Substitutions in a minibinder against a Knr4/Smi1-like protein

The target was a Knr4/Smi1-like domain-containing protein from Gordonia sp.

Target sequence: MEAFQSEGLTPWTALQVQELAAHVDHTLPADLVRFLTEQGSGYVSMRVVPGTSGNGMVGAFCSFQEIVDRFGADYEWVPPGYLAFAYGAGGRLCVELGSETTSRIHWADFDLGEELGLEASDTSEAIMELLFDSLEEFMADFGNWPIV

Starting binder sequence: MVEDIENMDVEEAIERFREIFKLEPDEVKDEDIRELIEIVRKFMDEYEDDPEKARILRDIFERLLYYLWKLYKSQ

Binding was never measured, and every structure and outcome described here came from computational prediction.

The first trial made the binder substitution R41Y, which looked like a large step backward in predicted binding. R41, in the second helix, had rested against the target's Y43. With tyrosine there, the complex could not be modelled reliably, perhaps because a rigid ring fitted less easily than a flexible chain. The starting design remained the baseline.

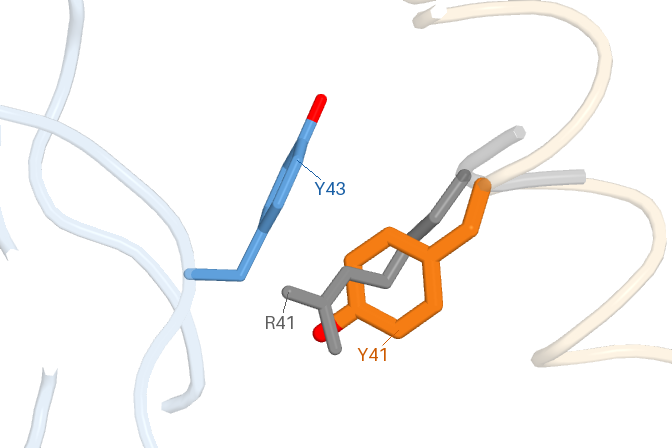
R41Y on the earlier pose beside target Y43, with the old side chain gray, the new one orange and target residues blue. The close-ups each come from a single predicted structure, whose polar contacts are dashed; only those that persist from model to model count as bonds in the text.

Judged against the baseline, Y66K with W69L conferred diminished predicted binding. In the binder's third helix, Y66 had only grazed the target's A89, while W69 had lain across its N55, M57, A89, G90 and D111. Both aromatic rings were removed at once and no dependable arrangement emerged, so the loss could not be assigned to either. The pair was dropped.

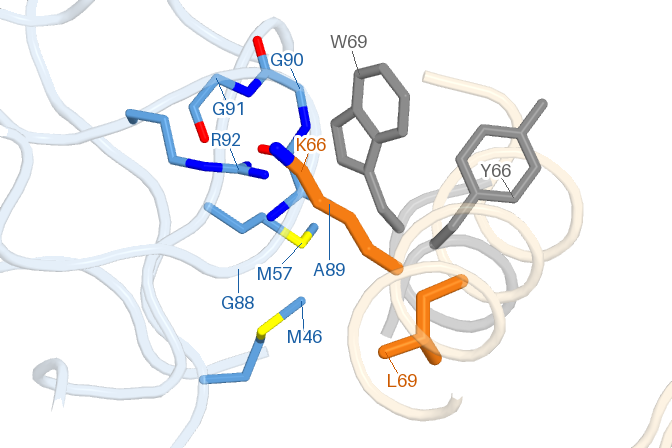
Y66K and W69L on the earlier pose, near target M57, A89 and G90.

With E48D, L65S and W69L together, the binder was predicted to outperform the baseline by a wide margin. In a binder loop, E48 had made no lasting contact, whereas D48 met the target's Q65 and formed a salt bridge with its R70. S65 kept the leucine's contact with target M46 but left G88, and L69 retained only N55 and M57 of the tryptophan's partners.

Elsewhere, the binder's R41 gained a hydrogen bond to the target backbone at G59, and its D45 gained one to Y43. Binder F61 moved from target Y43 to M46, and binder E62 lost its salt bridge with R70. Smaller side chains may have let the helices settle differently, although no single substitution could be credited. All three were carried into the new baseline.

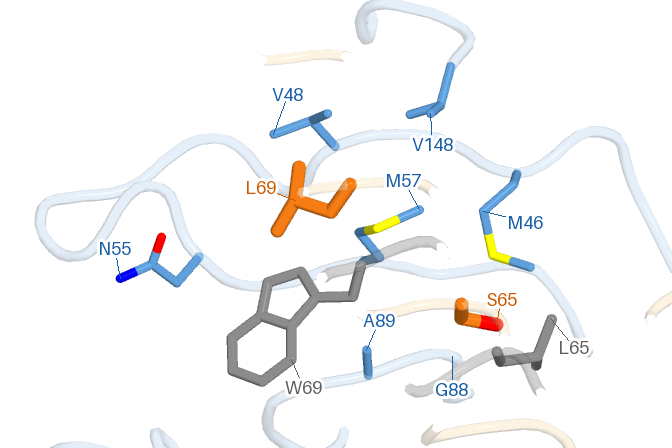
L65S and W69L near target M46, N55, M57 and G88.

P51E, early in the binder's third helix, had a neutral influence on predicted binding. Proline had touched the target's D69, and glutamate kept that contact while bringing a like charge close to it. Any repulsion was apparently mild or offset, and the baseline was kept.

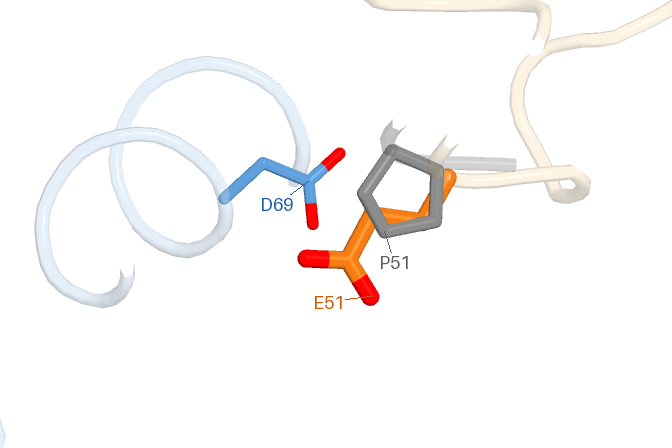
P51E beside target D69.

The variant combining D48S, R58S and E62D fell far short of the baseline in predicted binding. Each original residue had formed a salt bridge with the target: D48 with R70, R58 with E76 and E62 with R92. The serines removed charges and the aspartate shortened the reach of another. That combined change plausibly mattered, but the modelled complex was too uncertain to show how, and it was set aside.

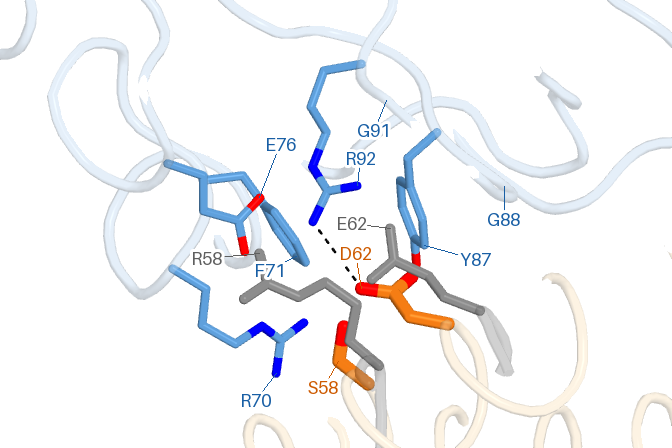
R58S and E62D near target R70, E76, Y87 and R92.

Carrying A54E, the binder formed an interaction predicted to be weaker than the baseline's. Alanine had sat against the target's R70. Glutamate made a salt bridge with that arginine but also approached the target's E66, and the binder's D45 lost its hydrogen bond to Y43. Repulsion and added bulk may have outweighed the new ion pair, so alanine stayed.

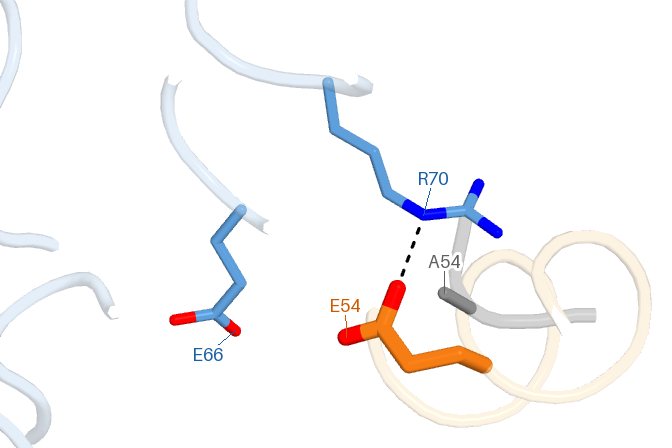
A54E with target E66 and R70.

E62F looked like a major setback for predicted binding. Glutamate had lain against the target's Y87 and G88 and paired with its R92. Phenylalanine still touched Y87 and R92 but could not form the salt bridge. Binder L69 and Y72 gained contacts, while R58 left target Y87, S65 left M46 and D45 lost its hydrogen bond. The site appeared to need a complementary charge more than a hydrophobic ring, and E62 was retained.

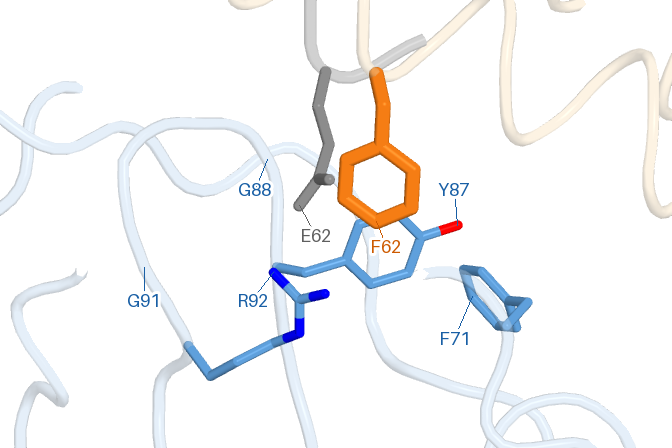
E62F near target Y87, G88 and R92.

Set against the baseline, D45P, R55K and K73T conferred greatly reduced predicted binding. Proline gave up the contact and hydrogen bond that D45 had made with the target's Y43, and may have distorted the second helix. Threonine barely reached target G54, whereas K73 had hydrogen-bonded to that residue's backbone and to N55. Position 55 merely traded faint contacts, and binder R41 lost its bond to target G59. The damage could not be apportioned, and none of the three was kept.

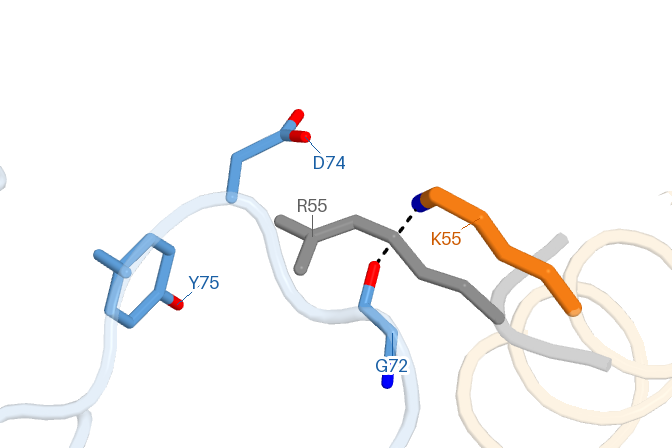
R55K near target G72, D74 and Y75.

Given R41Q, the binder was expected to surpass the baseline. Arginine had touched the target's Y43 and hydrogen-bonded to the backbone at V44 and G59, while glutamine kept just the Y43 contact. The contacts therefore did not explain the gain. Together with the tyrosine trial, the result suggested that a modest, flexible side chain suited this position. R41Q joined the baseline.

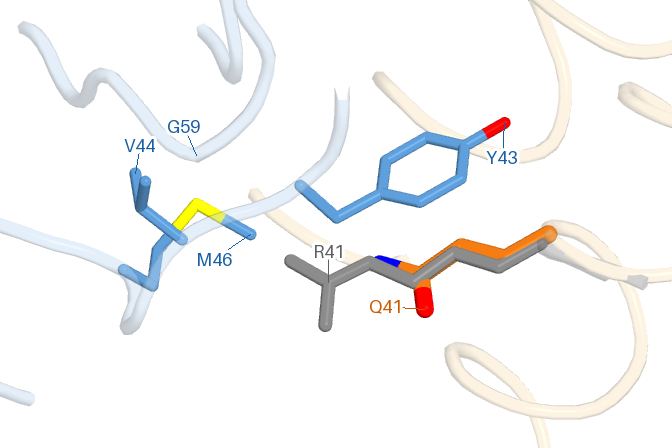
R41Q near target Y43, V44 and G59.

E35I, A54G and S65L in combination strongly disfavored binding in the prediction. E35 had no persistent partner, and the backbone of A54 had hydrogen-bonded to the target's R70. In this baseline, S65 touched target M46 and hydrogen-bonded to the G88 backbone. Leucine could not supply that bond, and glycine may have loosened the helix, but no trustworthy structure was obtained to test either idea. The baseline stood.

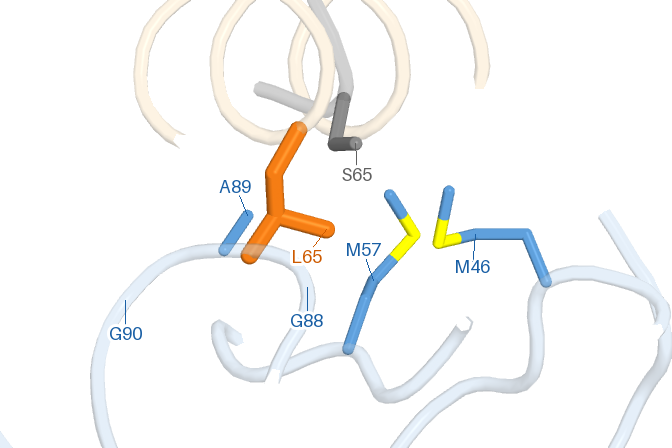
S65L on the earlier pose, near target M46, M57 and G88.

The S65F variant's predicted binding lagged far behind the baseline's. This trial isolated position 65, and the binder no longer found a well-defined placement. A phenyl ring lacks the hydroxyl that could bond to the target's G88 and needs much more room beside M46. The close fit around serine probably could not accommodate it, and serine stayed.

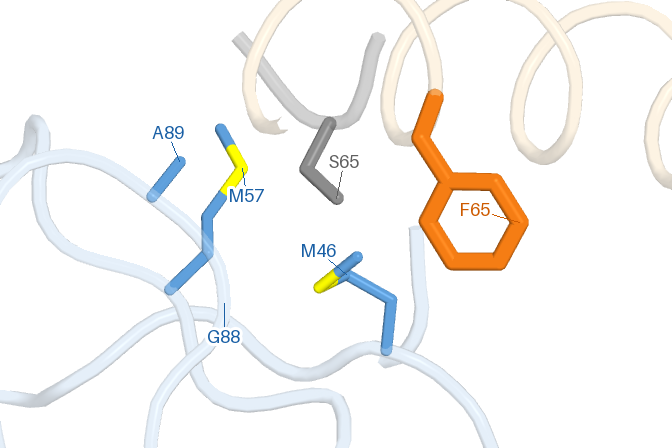
S65F among target M46, M57, G88 and A89.

Bearing D45M, the binder formed an interaction predicted to be about as strong as the baseline's. Methionine lost the aspartate's hydrogen bond to the target's Y43 but still lay against that residue. The bond thus seemed dispensable when a flexible side chain maintained the contact. With no clear gain, D45 was kept.

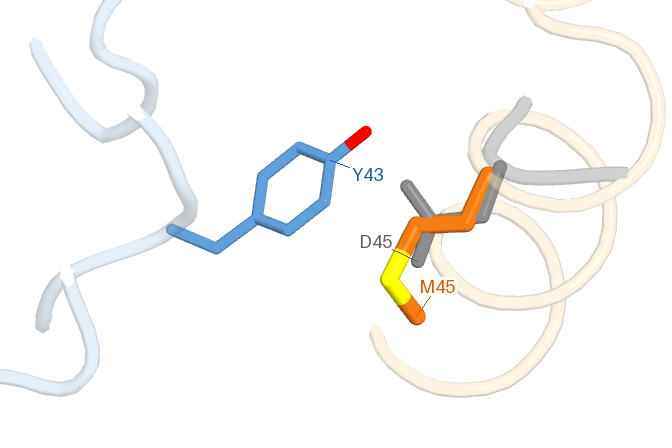
D45M beside target Y43.

P51N appeared to be a long step backward in modelled binding. Proline had only brushed the target's D69, and asparagine made no lasting contact. Binder D45 and D48 lost their hydrogen bonds to target Y43 and S63, although R58 gained a salt bridge with D69 and Y72 reached M57. Since glutamate had been tolerated here, proline itself was evidently not essential, and the local contacts did not account for so large a loss. The substitution was discarded.

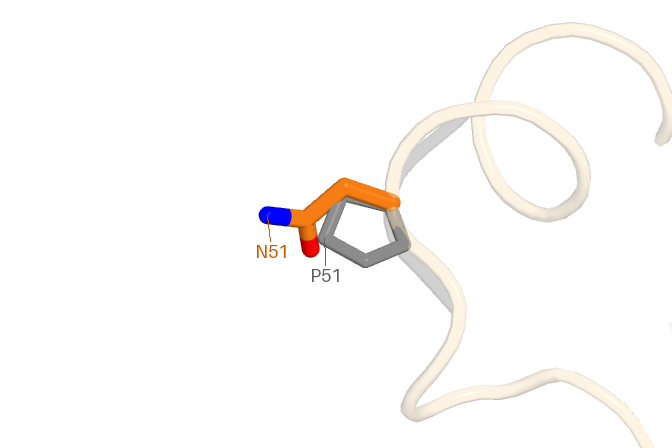
P51N, with the old binder superimposed on the new pose.

Compared with the baseline, D48S with F61L conferred weaker predicted binding. D48 had hydrogen-bonded to the target's S63 and touched its Q65, whereas serine only skimmed Q65. F61 had nestled against target M46, A60 and Y87, while leucine made glancing contacts with Y43, Y87 and G88. Binder D45 also came away from Y43. Both replacements were probably too small to preserve the fit, though their effects were not separated, and neither was adopted.

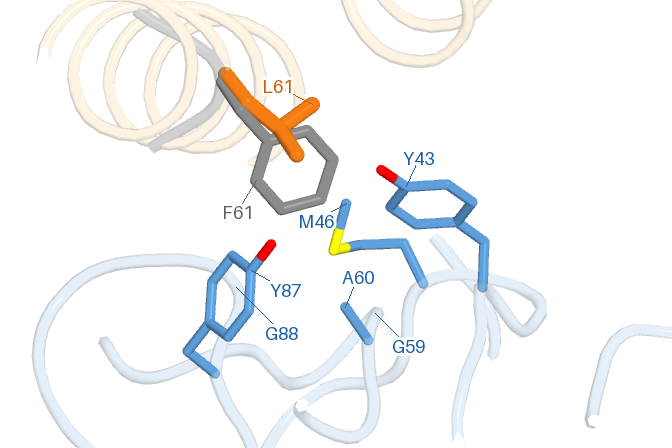
F61L near target Y43, M46, A60 and Y87.

With S65L and L68A in place, the binder was predicted to be far outmatched by the baseline. The pair removed the serine that bonded to the target's G88 and trimmed the leucine that covered its V148. The resulting complex was unreliable. Crowding at 65 would agree with the phenylalanine result, but lost hydrophobic contact at 68 could also have contributed. Both original residues remained.

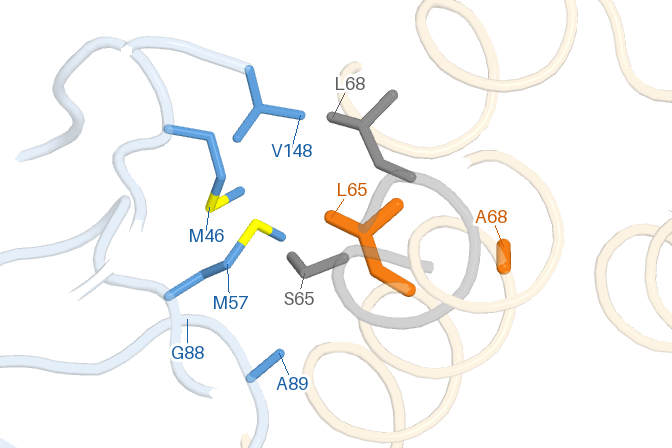
S65L and L68A on the earlier pose, near target M46, G88 and V148.

R58H with F61G, both in the binder's third helix, heavily disfavored predicted binding. R58 had lain along the target's E66, R70 and Y87, and F61 had covered the patch formed by M46, A60 and Y87. The variant could not be placed with any certainty. Glycine would leave that patch bare and weaken the helix, a plausible cause, though the histidine's share was unknown. The baseline was unchanged.

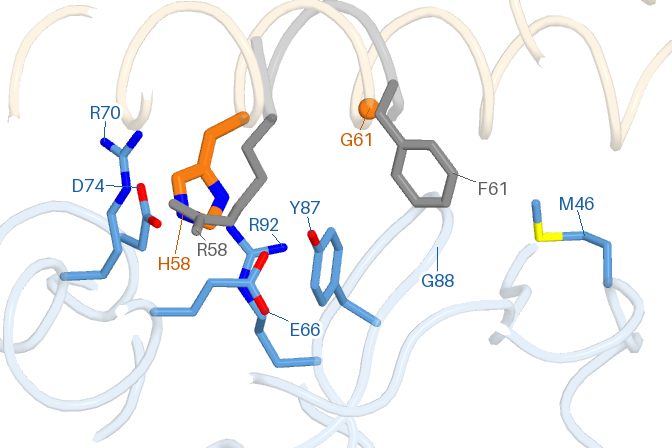
R58H and F61G on the earlier pose, near target M46, E66, R70 and Y87.

The D45W variant underperformed the baseline in predicted binding. Tryptophan lost the hydrogen bond to the target's Y43 and made only a marginal contact with it. Methionine had given up the same bond without evident cost, so the likelier problem was that the bulky indole could not settle against the tyrosine. Aspartate was retained.

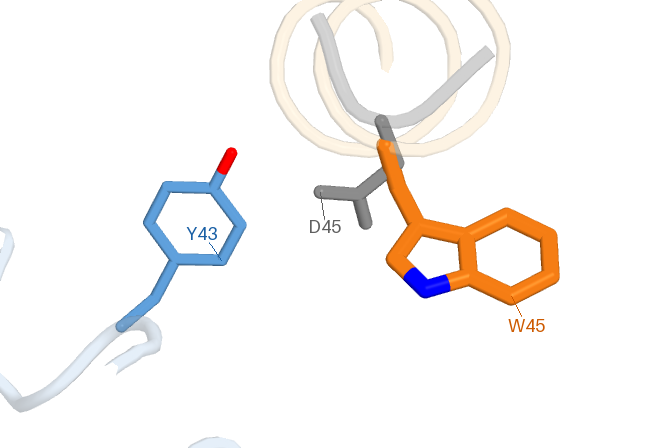
D45W beside target Y43.

Carrying R18E and R58Q, the binder formed an interaction predicted to be stronger than the baseline's. Position 18, in the first helix, had no stable contact with the target before or after. R58 had placed its positive charge near the target's R70, whereas the neutral amide of Q58 hydrogen-bonded to both R70 and E66. Binder R55 also settled against target Y75. Trading repulsion for hydrogen bonds was a reasonable explanation, although an indirect effect of R18E could not be excluded. Both entered the baseline.

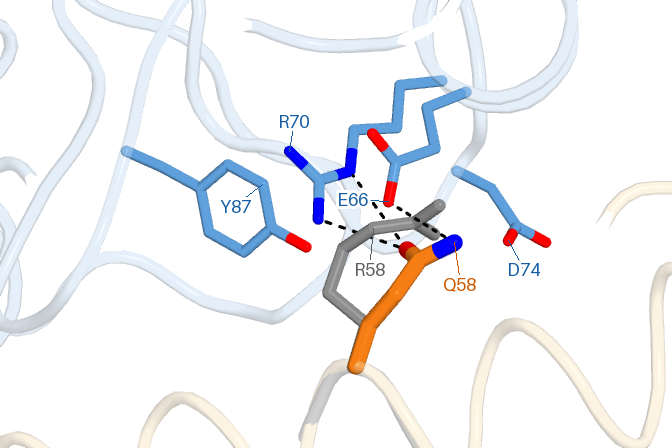
R58Q near target E66, R70 and Y87.

E62K with S65W looked like a severe reversal in predicted binding. Lysine put a positive charge where E62 had paired with the target's R92, and tryptophan replaced the small serine beside its M46 and G88. No credible complex was obtained. Repulsion and crowding were both likely, consistent with the earlier single substitutions at these positions, and the pair was rejected.

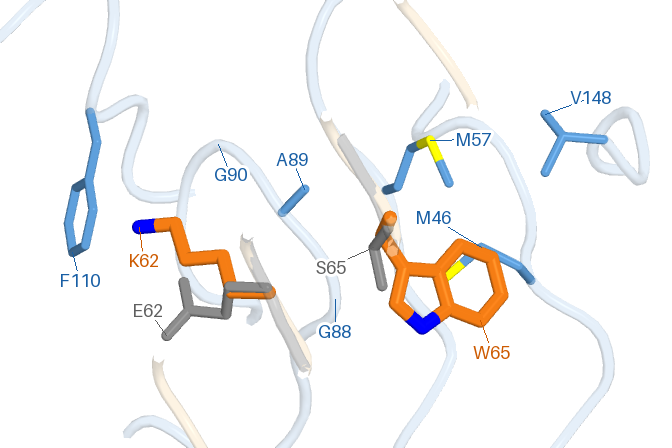
E62K and S65W on the earlier pose, near target M46, M57 and G88.

The best design overall carried R18E, R41Q, E48D, R58Q, L65S and W69L. It had a confidently modelled interface and was predicted to bind far better than the starting design.

Final binder sequence: MVEDIENMDVEEAIERFEEIFKLEPDEVKDEDIRELIEIVQKFMDEYDDDPEKARILQDIFERLSYYLLKLYKSQ

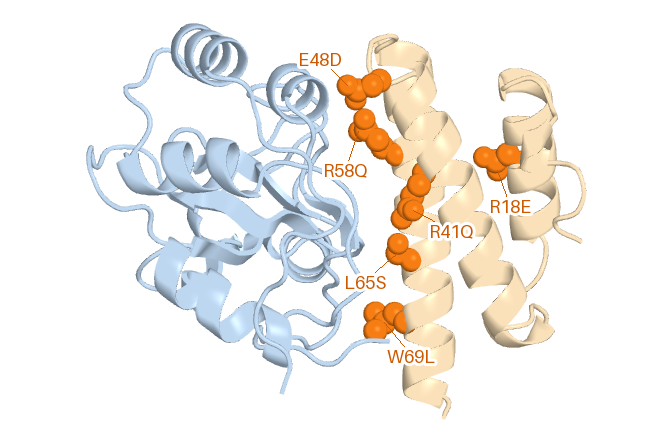
The final complex, with the target pale blue, the binder pale orange and side chains that differ from the start as orange spheres.

The predictions favored an interface built mainly on the binder's third helix. The clearest preferences were an acidic E62 facing the target's R92 and a small, polar S65 beside its M46 and G88. Evidence from combined substitutions also supported an aromatic F61 over target M46, A60 and Y87, and a neutral Q58 bonding to E66 and R70. Further along, binder L68 and Y72 covered target V148, L69 met N55 and M57, and K73 bonded to G54 and N55, though none was tested alone.

In the second helix, the predictions favored moderate, flexible side chains around the target's Y43: glutamine at 41 and aspartate or methionine at 45, next to the untested M44. The best design also used R34 to reach the target backbone at V148 and the loop residue D48 to bond with S63. The substitutions to avoid were large rings at 41, 45 and 65, loss of the negative charge at 62, glutamate at 54 and asparagine at 51.